The target, an FMN-binding domain-containing protein from Cetobacterium (possibly one domain of it): MKKILIFSFLISTLTFSSESIGVGKDDKYGYEIKLKLEKDSNGKIKNIEILEDNTKKSISRKALPKLIAEAKIKNSADIDSIAGATYTSDVFKKALKAALENTK

The starting nanobody (VHH): QVQLVESGGGLVQAGDSLRLSCAASGRTSSNYYMGWFRQALGKEREFVAVIFWIGDVTYYTDSVKGRFTISRDNAKNTVYLQMNSLKPEDTAVYYCARGNPRWPEDYEDPEEYDYWGQGTQVTVSS

Here is the predicted structure of the unmutated complex.
Amino acid sequence: MKKILIFSFLISTLTFSSESIGVGKDDKYGYEIKLKLEKDSNGKIKNIEILEDNTKKSISRKALPKLIAEAKIKNSADIDSIAGATYTSDVFKKALKAALENTK
Amino acid sequence: QVQLVESGGGLVQAGDSLRLSCAASGRTSSNYYMGWFRQALGKEREFVAVIFWIGDVTYYTDSVKGRFTISRDNAKNTVYLQMNSLKPEDTAVYYCARGNPRWPEDYEDPEEYDYWGQGTQVTVSS
């Protein structure tokens, strides 16, 4: 009986990840972060990829891992800023908020 | 004490794939990070990739983005480096490293890592 083949086609349409782009920019220094947000089929943040980041690299290396981890855990852009990285934190949160709004 | 043992190195041809493993003995806390570094003959040890346990956040040096993937298996206390589309410039001794349980100031800096493996040679012929 080949009924499994028919169900295989139906299963392939049931789960999708979504992707969106978010850009955040500050007005004072022209800092900008562009990120790609991927959500799983349950709407949870699966991955955040930094596409462009013109902030200071030493500050980003310190702050972005923690910011990304917190955003994934909270499933939200409403996360704490990192001490000593206020501009990077703010620009990241704006970018993530924009990306999240693009998938709602 | 933490020990790190790399495996999976070898001699391959350009375009081949190779998977490195780093088995860690001992466990400190839930907030740590593990990375891969490499050192080509006559060069400084350089950052390749890192994975943070909290959030499974990953970063790669630019020359390996899209080709290399770092991943982990918590049940085995093991980190992997999947290396695809290998190039002769990827030839190096590959080291795995484990960092302090707190967030690093710079995950690309070898001084942020407290424990190191002995290394495994990867040689990519043209």

The site is a largely helical stretch of the target from S58 to I73, alongside strand residues N47 to L51. Target P65, I68 and A69 form a nonpolar patch among the basic R61, K62, K66 and K72. In the starting nanobody, CDR2 residues F52, V57 and Y59 cover this patch, while CDR3 reaches from the patch to target R61 and K62. Numbering is sequential along each chain and follows no antibody scheme.

Nothing here is measured in a lab: the structures are predicted, and each effect is judged from the computed interface. Each variant is built on and compared with the best design so far, called the template.

## Variant 1: positions 106 and 108

Substituting D to T at position 106 and E to L at position 108 greatly reduces predicted binding. Both CDR3 carboxylates form salt bridges with target R61 in the template, and the variant has no reliable pose. Removing both of the arginine's charged partners is a plausible cause.

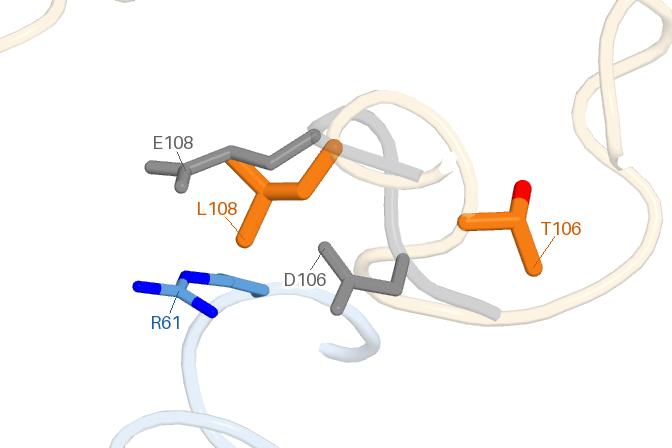
D to T at position 106 and E to L at position 108, overlaid on the template's pose near target R61, with old side chains gray, new ones orange and target residues blue. Throughout, dashed lines are the polar contacts of just the one model drawn; a bond that most other predictions lack is treated as absent in the text.

## Variant 2: positions 56 and 107

D to G at position 56, with Y to L at position 107, gives a large predicted loss. In the template, D56 of CDR2 only grazes target K72, whereas Y107 of CDR3 lies against target R61 and P65. The lost ring is the likelier culprit, but the variant cannot be placed confidently enough to tell.

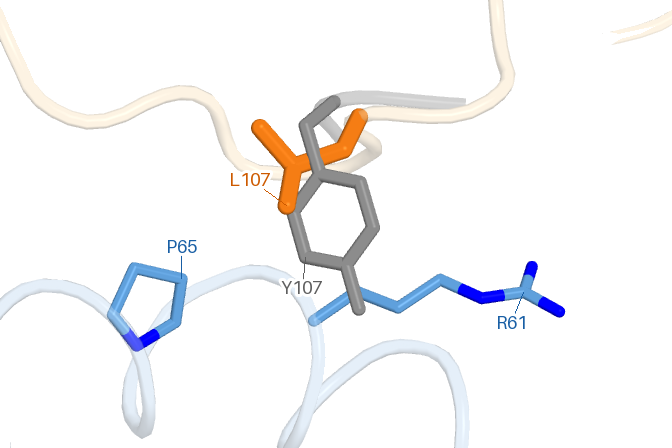
Y to L at position 107, overlaid on the template's pose, with target R61 and P65.

## Variant 3: positions 105 and 107

With E to Y at position 105 and Y to L at position 107, predicted binding is much weaker. Binder E105 normally rests against target K62 and pairs with its charge. No dependable pose emerges, perhaps because CDR3 gives up a salt bridge and a packing ring together.

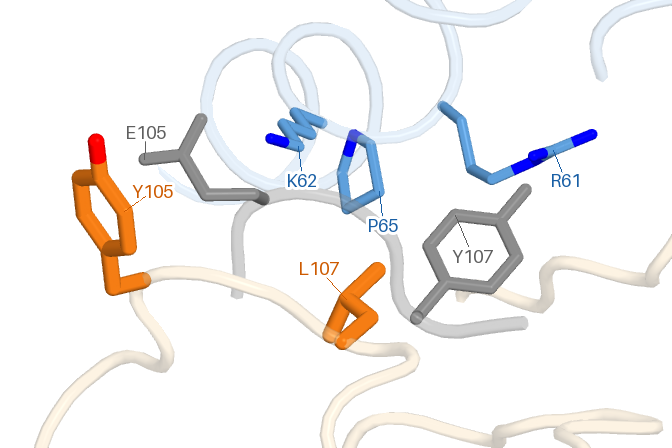
E to Y at position 105 and Y to L at position 107, with target R61, K62 and P65.

## Variant 4: positions 101 and 108

P to T at position 101 and E to Y at position 108 improve predicted binding. Neither residue at 101 makes a lasting target contact. Binder Y108 gives up the glutamate's salt bridge but still packs against target R61, while binder D106 keeps its own bridge. Aromatic rings suit arginine's flat guanidinium group, though replacing the proline could also help by relaxing the loop. Both substitutions enter the template.

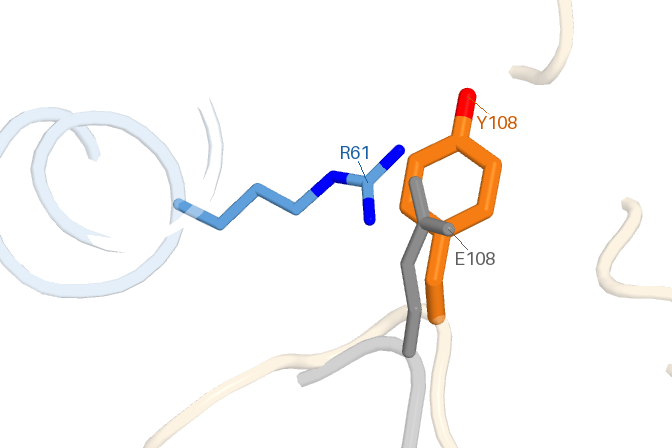
E to Y at position 108, beside target R61.

## Variant 5: positions 55 and 104

A variant with G to F at position 55 and P to Y at position 104 is expected to be a far weaker binder. In the template, G55 makes a backbone hydrogen bond to target K72, and P104 just brushes target K62. The variant's pose is uncertain, but a bulky ring may not fit where CDR2 approaches the helix so closely.

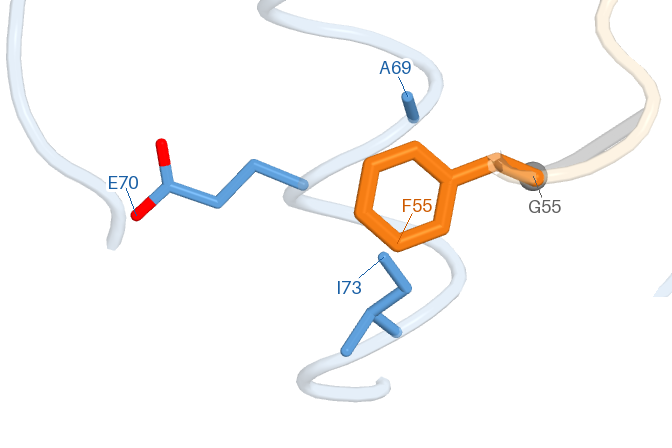
G to F at position 55, overlaid on the template's pose, with target A69, E70 and I73.

## Variant 6: positions 55 and 108

G to V at position 55 plus Y to Q at position 108 sharply reduces predicted binding. Binder V55 keeps the backbone bond to target K72 and now touches target A69, which binder V57 no longer does. Binder Q108 still lies against target R61. The valine may displace its neighbour, or the ring at 108 may be missed.

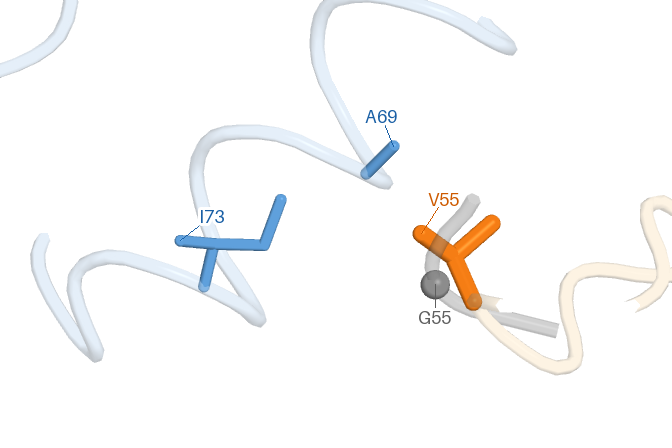
G to V at position 55, with target A69 and I73.

## Variant 7: positions 57 and 108

V to F at position 57 and Y to W at position 108 bring a large predicted loss. The template's V57 sits on target I68 and A69, and its Y108 on target R61. Both replacements are bigger, so crowding is possible, although there is no trustworthy pose to check.

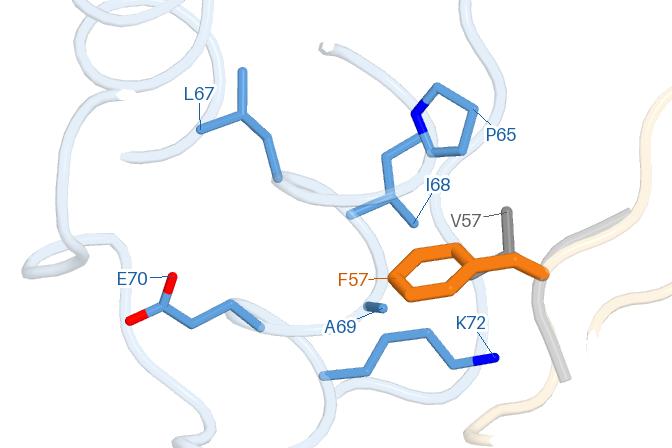
V to F at position 57, overlaid on the template's pose, with target residues including P65, I68, A69 and K72.

## Variant 8: positions 59 and 106

After Y to H at position 59 and D to G at position 106, predicted binding is much weaker. Histidine puts a more polar ring where binder Y59 meets target P65, and glycine removes the template's remaining salt bridge to target R61, along with some packing. Either could explain why the variant finds no convincing pose.

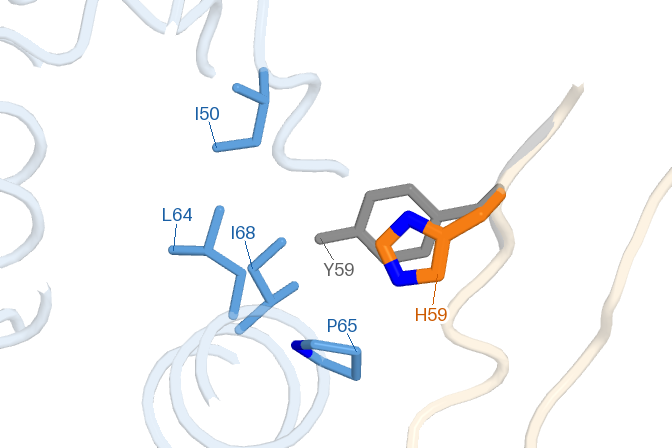
Y to H at position 59, overlaid on the template's pose, with target I50, L64, P65 and I68.

## Variant 9: position 59

On its own, Y to N at position 59 greatly reduces predicted binding. The contact with target P65 disappears, the asparagine finds no steady partner, and the pose shifts. A short polar side chain appears unable to hold CDR2 on this nonpolar surface.

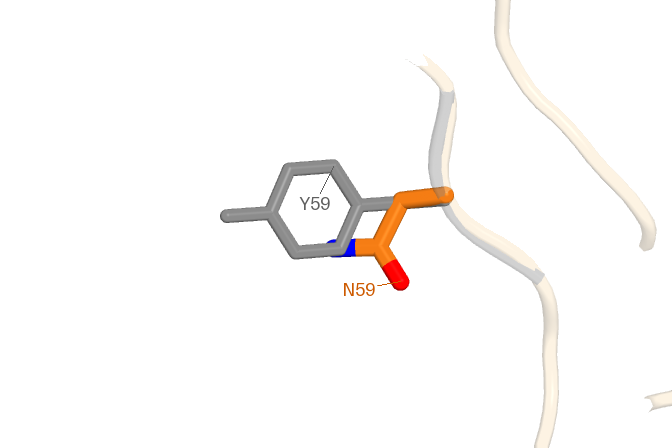
Y to N at position 59, with the template overlaid on the variant's pose and no target residue near enough to draw.

## Variant 10: positions 57 and 107

Combining V to I at position 57 with Y to T at position 107 produces a large predicted loss. Isoleucine adds just one carbon where binder V57 meets target I68 and A69, while threonine removes the ring against target R61 and P65. The latter looks more disruptive, but the pose is unreliable and neither change is tested alone.

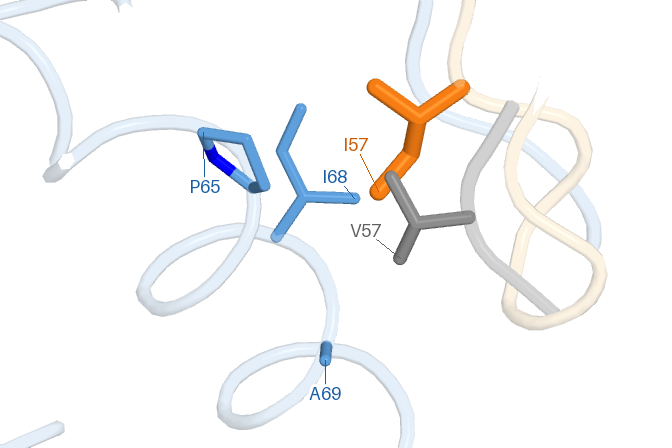
V to I at position 57, with target P65, I68 and A69.

## Variant 11: positions 103 and 107

W to D at position 103 and Y to W at position 107 are expected to make a much weaker binder. The template's W103 spans target P65, K66 and A69, and its Y107 covers target R61 and P65. The variant has no well-defined pose. Aspartate probably cannot replace that broad packing, even beside a lysine, and tryptophan may be too large at 107.

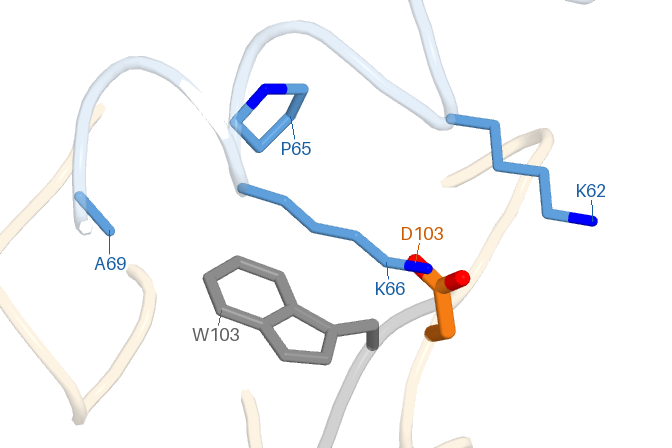
W to D at position 103, overlaid on the template's pose, with target K62, P65, K66 and A69.

## Variant 12: positions 54 and 107

With I to W at position 54 and Y to H at position 107, predicted binding is reduced. Binder I54 only skims target A69 and I73, whereas W54 packs against I73, and binder framework residue K65 gains a hydrogen bond to the backbone of target I50. However, binder H107 keeps target R61 and loses target P65, which may outweigh those additions.

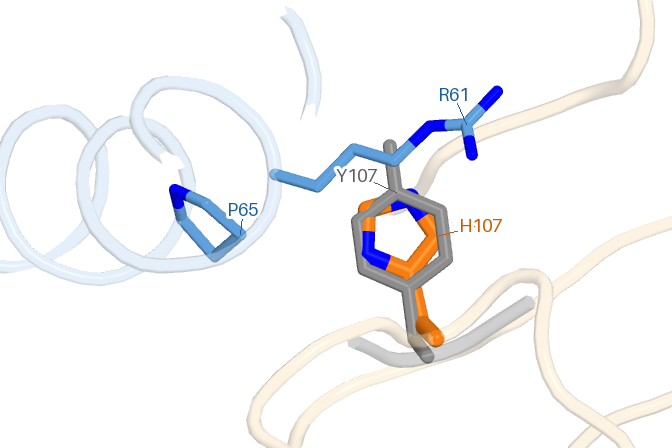
Y to H at position 107, with target R61 and P65.

## Variant 13: positions 54 and 103

I to K at position 54, paired with W to Y at position 103, leaves predicted binding far weaker. Tyrosine offers less surface than tryptophan to target P65, K66 and A69, and lysine puts a positive charge at the rim of a basic site. Without a reliable pose, both explanations remain tentative.

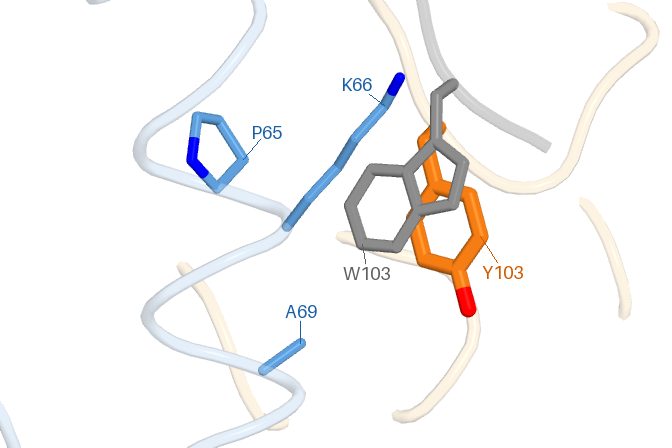
W to Y at position 103, overlaid on the template's pose, with target P65, K66 and A69.

## Variant 14: positions 107 and 108

Y to Q at position 107 and Y to R at position 108 cause a large predicted loss. Binder Q107 trades packing on target R61 and P65 for a hydrogen bond to the R61 backbone, while binder R108 presses a like charge against that arginine. The disturbance seems to spread: binder Y59 moves from target P65 to R61, and binder E105 loses both its packing and its salt bridge with target K62.

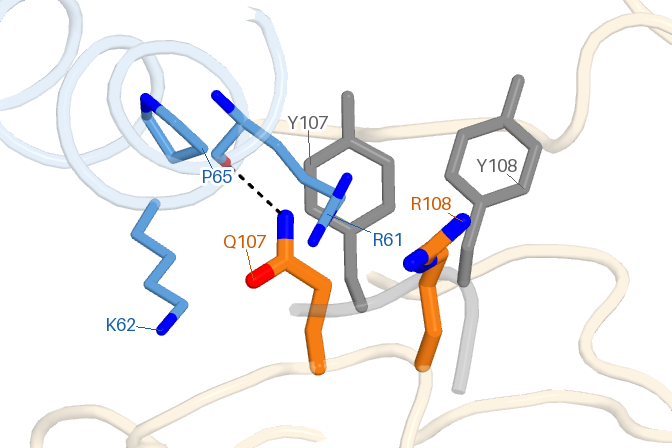
Y to Q at position 107 and Y to R at position 108, with target R61, K62 and P65.

## Variant 15: positions 56 and 111

D to Y at position 56 and E to S at position 111 yield a predicted gain. Binder Y56 makes a backbone hydrogen bond to target K72, which D56 hardly reaches, so tyrosine may seat CDR2 better. Position 111 has no steady target contact either way, though an indirect contribution is possible. Both substitutions are carried forward.

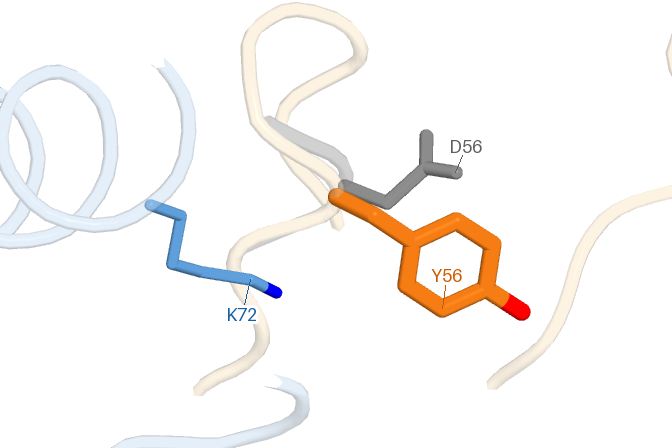
D to Y at position 56, beside target K72.

## Variant 16: positions 56 and 107

With Y to G at position 56 and Y to Q at position 107, predicted binding is greatly reduced. Binder G56 loses the backbone bond to target K72. Binder Q107 again bonds to the backbone of target R61 in place of packing on R61 and P65, apparently a poor exchange.

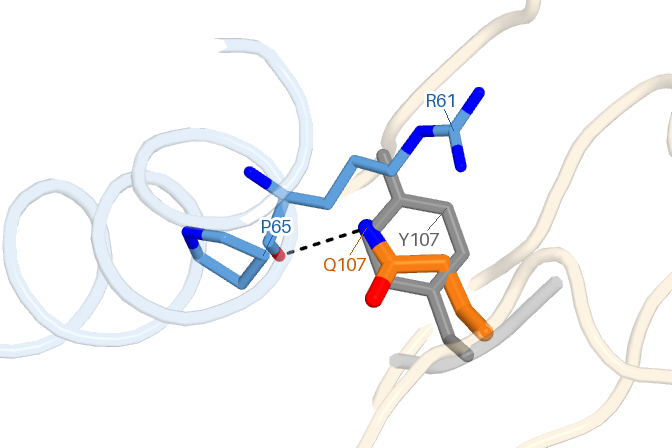
Y to Q at position 107, with target R61 and P65.

## Variant 17: position 59

Y to L at position 59 alone makes predicted binding stronger. The template's Y59 touches target P65 and I68. Leucine keeps only P65, and binder K65 gains the hydrogen bond to the backbone of target I50. Set against the asparagine result, this suggests that the position needs nonpolar bulk but no ring, and that leucine may let the framework come closer. This variant becomes the template.

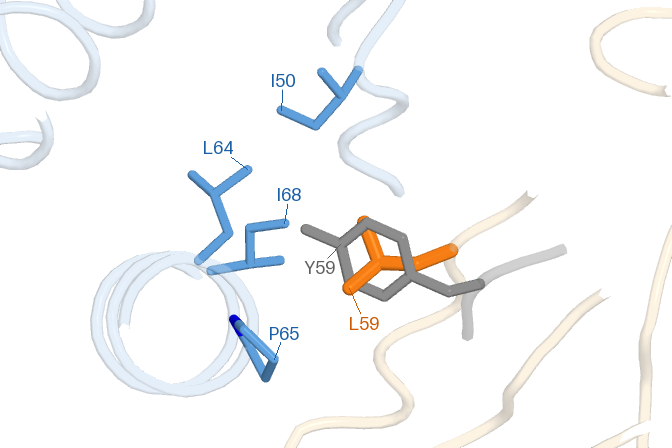
Y to L at position 59, with target I50, L64, P65 and I68.

## What the target wants

The best design overall is variant 17: QVQLVESGGGLVQAGDSLRLSCAASGRTSSNYYMGWFRQALGKEREFVAVIFWIGYVTLYTDSVKGRFTISRDNAKNTVYLQMNSLKPEDTAVYYCARGNTRWPEDYYDPSEYDYWGQGTQVTVSS

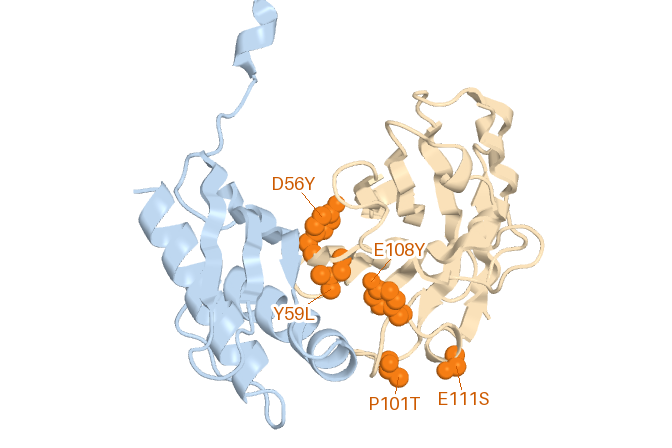
The whole final complex, with the target pale blue, the binder pale orange and side chains that differ from the start as orange spheres.

This design carries Y56, L59, T101, Y108 and S111 as its substitutions. Its interface is confidently modelled, and its predicted binding is much stronger than that of the start.

The predictions favor nonpolar cover around target P65, I68 and A69, supplied by binder F52, V57, L59, W103 and Y107. Leucine is the best residue tried at 59, the only position varied alone. Every variant replacing the compact V57 or the aromatic W103 or Y107 is a predicted loss, though each includes a second substitution. F52 is untested.

Around that core, the predictions favor acidic residues at binder positions 105 and 106 for target K62 and R61, and tyrosine at 108 against R61. Binder G55 and Y56 provide backbone bonds to target K72, and binder K65 reaches the strand at target I50.

They argue against extra bulk at 55 or 57, polar replacements at 59 or 107, a smaller side chain at 103, a positive charge beside target R61, and leaving that arginine without an acidic partner.